# Mutating a minibinder against an actinomycete thioesterase

The target is a thioesterase from Actinomycetes, possibly a single domain of the full protein. All structures and binding effects here are computed predictions, not measurements.

Target sequence: MALFKSKPVASKNELALRSTLVGKAWLRLGGTLLGRIAFSAAFALKAPYFATITPYVRKVEPGRAEISAPSWFFTHNHIGTFHAIASCNAAEAAMGLVMEASTPSTHRWLPKGMTVNYLKIVKGGVRATASLPENFDFSAITEGTDVPVAISIIDAEGNEVVNGTITTWVSPKPPRG

Starting binder, 63 residues: QNPFELSDDDVDEIIDNLDFPLVSFYLYVFLKAGMISDEQLARIEERAKDRPLAKFYIDLYKQ

The predicted pose of the binder on its target:
């Protein structure tokens, strides 16, 4: 019984991204800086709450997404450190991207819960990463299932400053009723 | 050291497109995210001399 399979190497990423609208958009735009800027602006326009962290989408892969956020007036607390809630916003934005790029049209997802750990004071900008479990197979989901998305945020020196999990609820789209 | 740093090709794209307000705005975003080195900024500044919006954002960053 083949319950686990090794995740394919990065060369299969293009094929997997072609299966979703967000993944296709990234394949078209994500290869150049201008395209990544356009993708990031479009993302913020479609989900305006995420605009509050002025996101830059750096990478979208099958099962993984990465977003940068600047350290400035709208993301600071008044002491000059990156606001803890802005960090959660960045993590949720990365999770939303990975789930939209990875969830097939036969399925839907909703956020269900979030657990975060604040590991270090955040100075400067951040990079938030959201990851689905290795070898995750949406086709195996036949009813509503909790699917954890691991989140990690690093600072400009590469130190992990926040980690945690966003639990999503994934289900097949309902039959006609 | 800065693992976030944009590639020099990315910086060339910024330089070539400073006329677009969205690119000038994202220049500021990248500066405030720590993604532009001092050497890269110097290259951008040379091309921003005749670009009032880009110059405004660079000056804002340096305050």
């Amino acid at each position: 019984m083949a319950l686990f399979k090794s995740k394919p190497v990065a060369s299969k990423n293009e094929l997997a991204l072609r299966s979703t609208l967000v993944g296709k958009a990234w394949l078209r735009l994500g290869g150049t800086l201008l395209g990544r800027i356009a993708f990031s602006a479009a993302f913020a326009l479609k989900a305006p709450y995420f605009a509050t962290i002025t996101p830059y989408v750096r990478k979208v892969e099958p099962g993984r997404a990465e977003i940068s956020a600047p350290s400035w007036f709208f993301t600071h607390n008044h002491i000059g450190t990156f606001h803890a809630i802005a960090s959660c916003n960045a993590a949720e934005a990365a999770m939303g991207l990975v789930m939209e790029a990875s969830t097939p049209s036969t399925h839907r997802w909703l956020p269900k819960g979030m657990t975060v750990n604040y590991l270090k004071i955040v100075k400067g900008g951040v990079r938030a990463t959201a990851s689905l479990p290795e070898n995750f197979d949406f086709s195996a989901i036949t009813e509503g299932t909790d699917v954890p998305v691991a989140i990690s945020i690093i600072d400009a020196e590469g130190n992990e400053v926040v980690n945690g999990t966003i639990t999503t609820w994934v289900s097949p789209k309902p039959p006609r009723g | 050291q800065n693992p976030f740093e944009l590639s020099d090709d990315d910086v060339d794209e910024i330089i070539d497109n400073l006329d677009f307000p969205l690119v000038s705005f994202y220049l500021y975003v990248f500066l405030k995210a720590g993604m532009i080195s001092d050497e890269q900024l110097a290259r951008i500044e040379e091309r921003a001399k005749d670009r009032p919006l880009a110059k405004f954002y660079i000056d804002l960053y340096k305050q």

The binder's helix 2 lies across the target, with Y26 and F30 against target I37 and Y56, and V29 and K32 in the region of target P70, S71 and W72. Helix 1 brings binder D10, E13, I14 and N17 to the target helix carrying L33, L34 and R36. Near the binder's N-terminus, F4 rests on target G125 to R127 and I154 to A156. Each step mutates the parent, the best design so far, and is compared with it.

## The N-terminal loop and the helices

Step 1. Once P3H/Y26I is introduced, the binder is predicted to become a far weaker one. In the parent, P3 touches target A156 and E157, while Y26 packs against target I37, S40 and Y56 and hydrogen-bonds to the P55 backbone. The variant cannot be placed reliably, so its contacts are unknown. Losing either the rigid proline or the tyrosine's reach could be responsible.

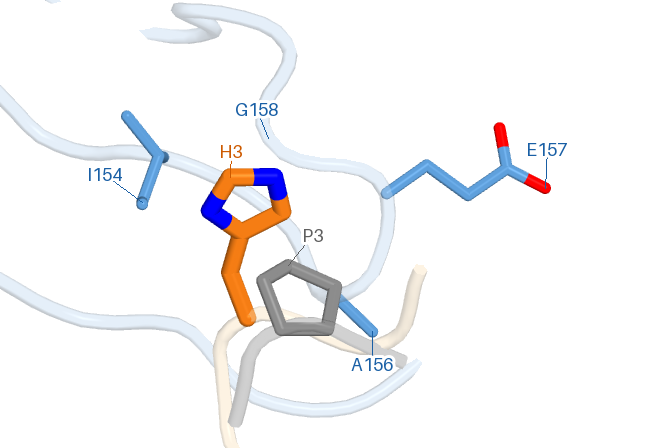
P3H near target I154, A156, E157 and G158, with the old side chain gray, the new one orange and target residues blue. In every panel, a dashed line is a polar contact in that particular model; the description keeps to bonds found in a majority of the models.

Step 2. I'd call Y57F neutral for predicted binding. This helix 4 position makes no lasting contact with the target, with or without its hydroxyl. The parent stays.

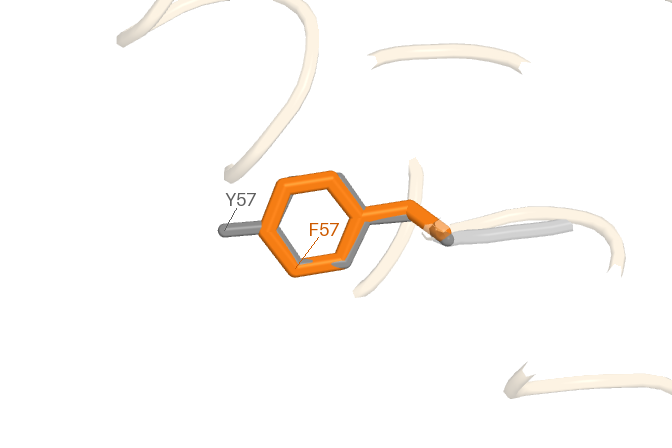
Y57F, with no target residue close enough to draw.

Step 3. N17R/Y26W gives a weaker predicted hit than the parent. Binder R17 touches target L34 just as asparagine did. W26 keeps target I37 and Y56 but loses S40 and the P55 hydrogen bond, and binder L22 comes off I37. The bulkier indole may fit poorly, though the two mutations are not separated.

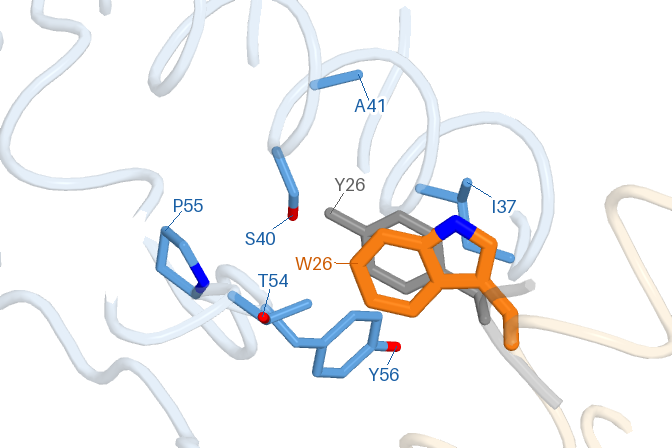
Y26W beside target I37, S40, A41, T54, P55 and Y56.

Step 4. The mutations are L6E/F25I, and the computed outcome is a large decline. Binder L6 had no steady contact, whereas E6 forms a salt bridge with target R58, and binder E13 gains packing on target L34. However, I25 loses the phenylalanine's contact with target T54, and binder Y28 leaves target W72. The new charge pair may not make up for looser helix 2 packing, or may carry a cost of its own.

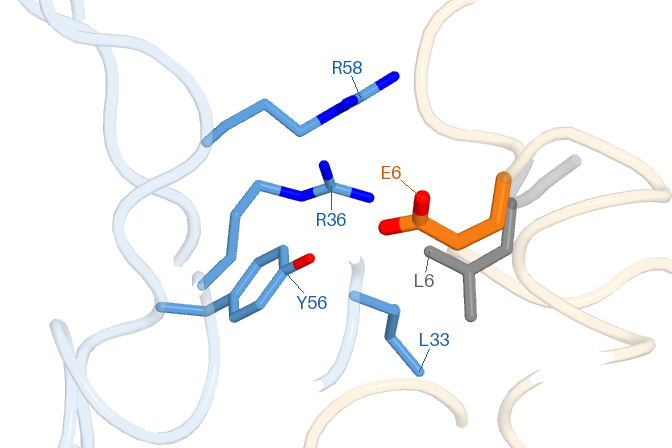
L6E with target L33, R36, Y56 and R58.

## Helix 1 at target R36

Step 5. If D10L is tested, it is expected to come out behind the parent. Binder D10 packs on target L33 and forms a salt bridge with R36, while leucine only grazes them. Leucine cannot pair with the arginine's positive charge, which probably explains the loss.

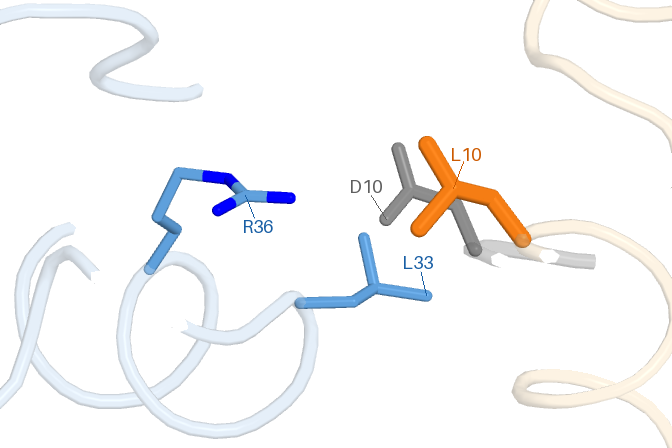
D10L beside target L33 and R36.

Step 6. As for D10H, it is predicted to bind the target worse. Histidine keeps the packing on target L33 and hydrogen-bonds to R36, while binder E13 loses target T32. Together with D10L, this suggests that the site prefers a negative charge to a merely polar or greasy side chain.

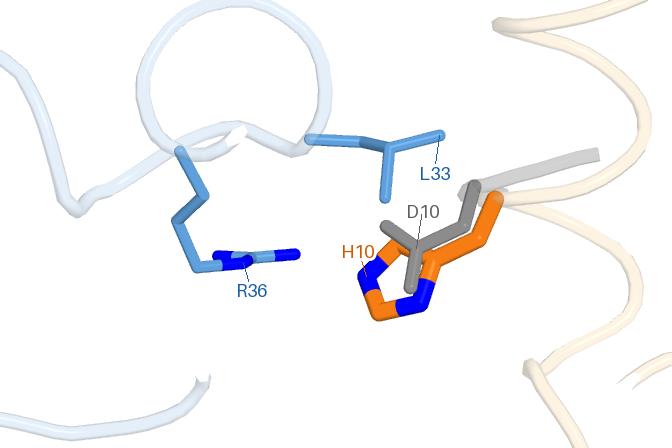
D10H beside target L33 and R36.

## The helices at target P70 and L33

Step 7. With V29Y introduced, the binder becomes much weaker in the prediction. Valine packs on target T54 and P70. Tyrosine adds target Y56 and W72, plus hydrogen bonds to the backbone of T54, Y56 and S68, and binder P3 and E13 gain packing too. But binder Y26 loses its hold on target S40, P55 and Y56. The large ring seems to win its contacts at its neighbor's expense.

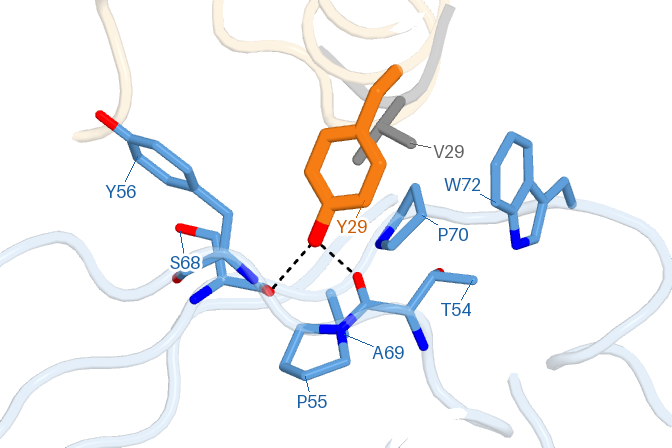
V29Y among target T54, P55, Y56, S68, A69, P70 and W72.

Step 8. I'd call V29L/K32R a predicted winner. L29 keeps target T54 and P70 and extends to W72. R32 retains the lysine's packing on target S71 and W72 and its backbone pairing with S71, adding P70 packing and a further hydrogen bond to the S71 backbone. Binder Y26 loses its P55 hydrogen bond but keeps its packing. Modestly longer side chains may fill this region better, although neither can be credited alone. Both are carried forward in the new parent.

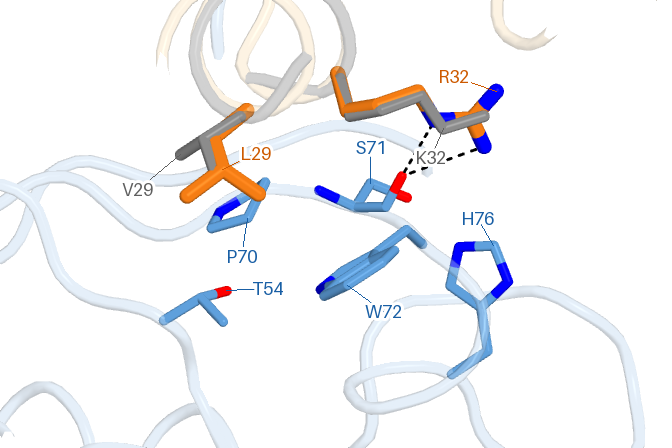
V29L and K32R with target T54, P70, S71, W72 and H76.

Step 9. The binder with I14L is a stronger predicted hit than its parent. Either side chain packs on target L33, so the visible gains lie elsewhere: binder F4 makes a backbone hydrogen bond to target R127, binder E13 packs on target L34, and binder Y26 recovers its bond to P55. Leucine generally suits helices better than beta-branched isoleucine and may let the binder settle more closely. I14L joins the parent.

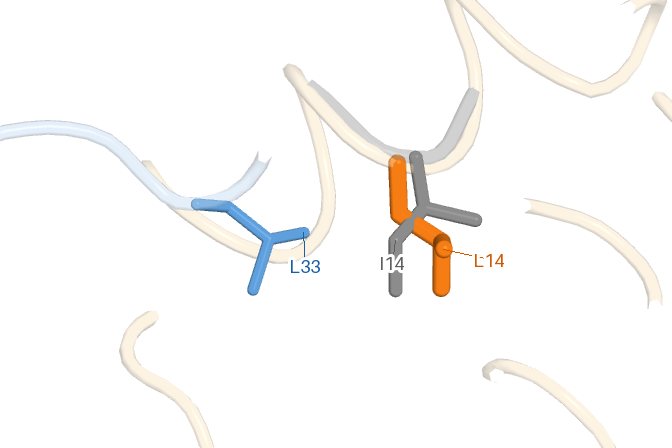
I14L against target L33.

Step 10. The next change is D10N/F30L, and predicted binding falls sharply. No trustworthy bound arrangement emerges. Asparagine removes the charge facing target R36, and leucine replaces the ring that spanned target L33, I37 and Y56. The earlier position 10 results make the charge a suspect, but the share due to F30L is unknown.

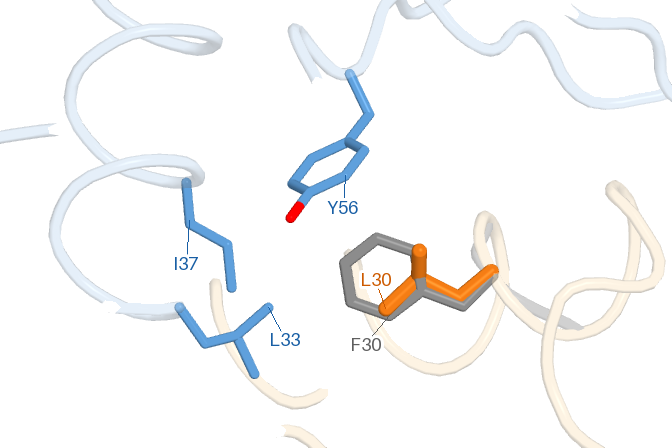
F30L, laid onto the parent's pose, with target L33, I37 and Y56.

Step 11. If tested, E5D/L29Y should come out far behind the parent, according to the prediction. Binder position 5 only brushes the target, at R127 before and R58 after. Y29 again adds Y56 packing and hydrogen bonds to the target backbone at T54, Y56 and S68, and binder Y26 again loses target S40 and P55. Binder N2 gains a bond to target A156, while F4 loses its bond to R127. The resemblance to step 7 points to crowding by the tyrosine.

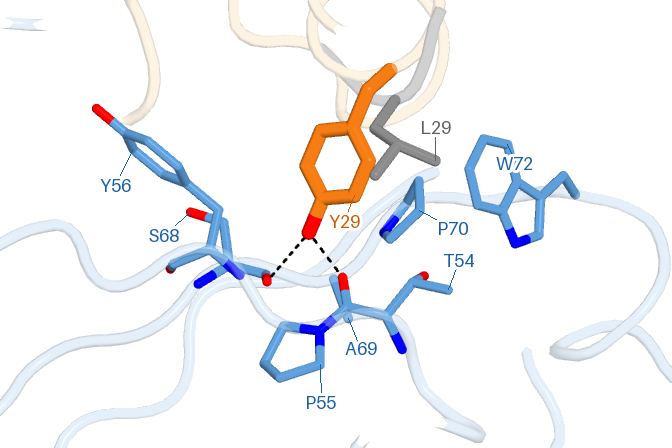
L29Y among target T54, P55, Y56, S68, A69, P70 and W72.

Step 12. Here's the deal with E13R: its modelled binding is worse. Binder E13 packs on target T32, L33 and L34 and hydrogen-bonds to the backbone of L33 and L34. Arginine keeps only the L33 packing. A carboxylate can accept hydrogen bonds from the exposed amides at the start of a helix, a capping role that arginine probably cannot fill.

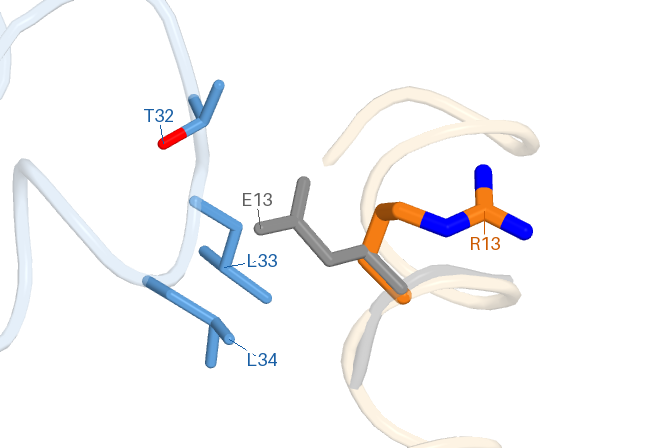
E13R beside target T32, L33 and L34.

## Across the binding face and outside it

Step 13. Once D10F/Y26I is introduced, predicted binding becomes far weaker, and the model finds no dependable placement. The pair removes both the salt bridge to target R36 and the tyrosine lying across target I37, S40 and Y56. Either loss could contribute.

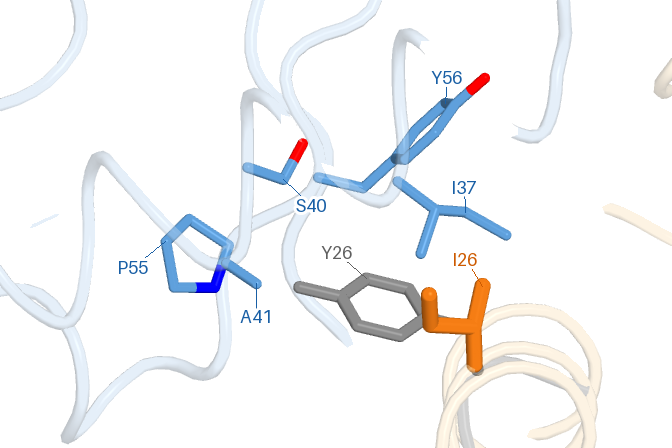
Y26I, laid onto the parent's pose, with target I37, S40, A41, P55 and Y56.

Step 14. I'd call L41F about even in predicted binding. Neither side chain at this helix 3 position holds a contact with the target. Binder R32 loses its packing on target P70 at no clear cost, and the parent is kept.

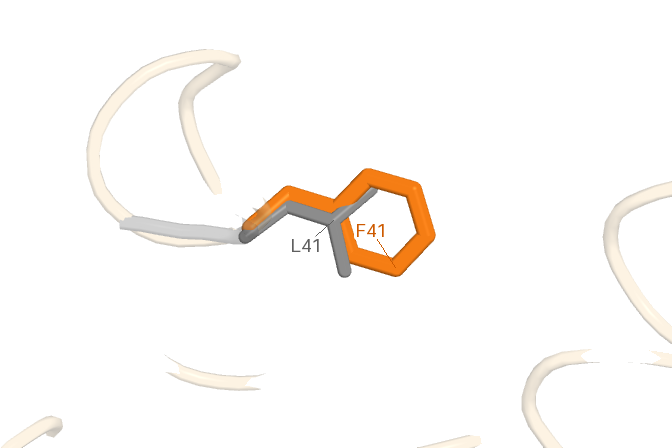
L41F, with no target residue near enough to show.

Step 15. The binder with F4Y/L14Y is a far weaker computed hit than the parent. Y4 keeps the phenylalanine's packing on target V126, R127 and I154 to A156, but trades the R127 hydrogen bond for bonds to the G125 and V126 backbone. Y14 touches target L33, as leucine did. These contacts do not explain so large a drop, and neither mutation is isolated.

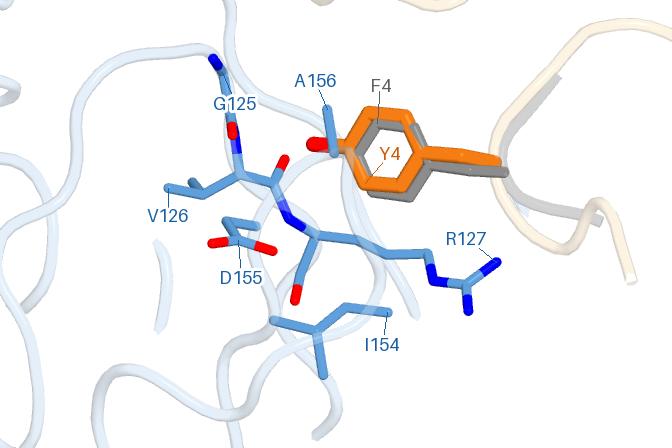
F4Y among target G125, V126, R127, I154, D155 and A156.

Step 16. The binder receives N17F/Y26V, and the predicted outcome is a decline. F17 still packs on target L34. V26 reaches only target I37, giving up S40, Y56 and the P55 hydrogen bond, and binder L22 also loses I37. Valine looks too short for this surface, though N17F may contribute.

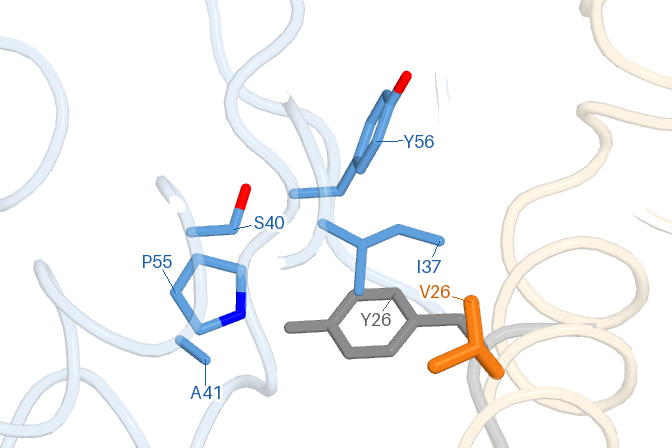
Y26V beside target I37, S40, A41, P55 and Y56.

Step 17. If N2S/I15M is tested, it is expected to come out ahead of the parent. Binder N2 only skimmed target A156, whereas S2 hydrogen-bonds to its backbone. Binder P3 gains packing on A156 and gives up a backbone hydrogen bond to target R58. Position 15 has no steady target contact as isoleucine or methionine. The gain could reflect a better-seated N-terminus, an effect within helix 1, or both. Both mutations are kept.

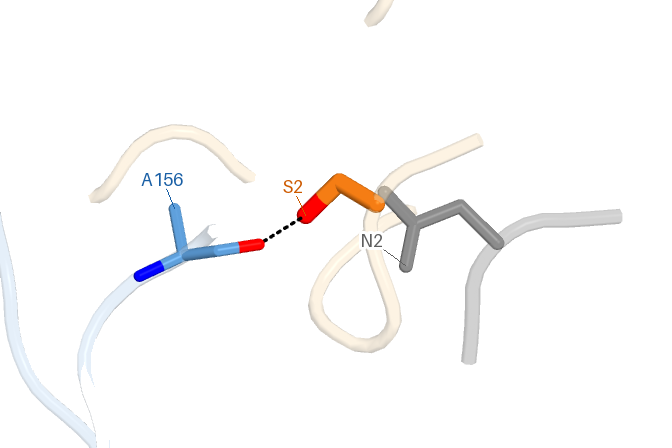
N2S beside target A156.

## The whole interface

The best design carries N2S/I14L/I15M/V29L/K32R. It is predicted to bind far better than the start, with a confidently modelled interface.

Final sequence: QSPFELSDDDVDELMDNLDFPLVSFYLYLFLRAGMISDEQLARIEERAKDRPLAKFYIDLYKQ

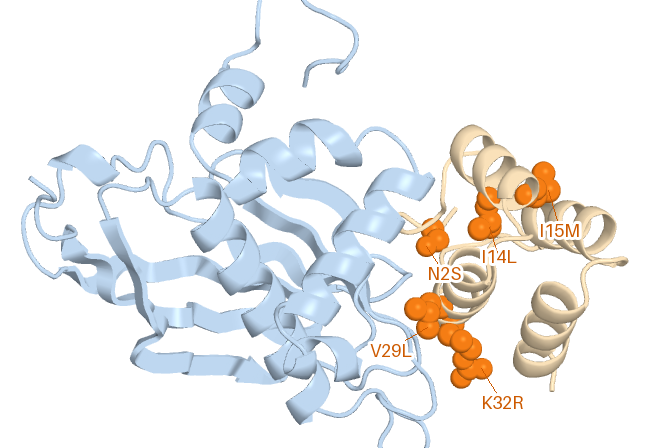
The final complex, with the target pale blue, the binder pale orange and side chains that differ from the start as orange spheres.

On helix 1, the predictions favor acidic side chains at binder positions 10 and 13, with aspartate pairing with target R36 and glutamate meeting the L33 and L34 backbone. Leucine at binder 14 is preferred to isoleucine against target L33.

On helix 2, they favor keeping Y26 and F30 over the hydrophobic patch around target I37 and Y56, although these were only replaced alongside other mutations. Binder position 29 appears to need a medium aliphatic side chain, and L29 with R32 suits target P70, S71 and W72. At the binder's N-terminus, the favored design keeps F4 between target V126 and I154, with a small polar S2 reaching the A156 backbone.

The predictions argue against removing either helix 1 charge, and against tyrosine at binder 29, whose extra hydrogen bonds come with disturbed packing next door. The conservative swaps at binder 41 and 57, away from the interface, offer no clear predicted gain.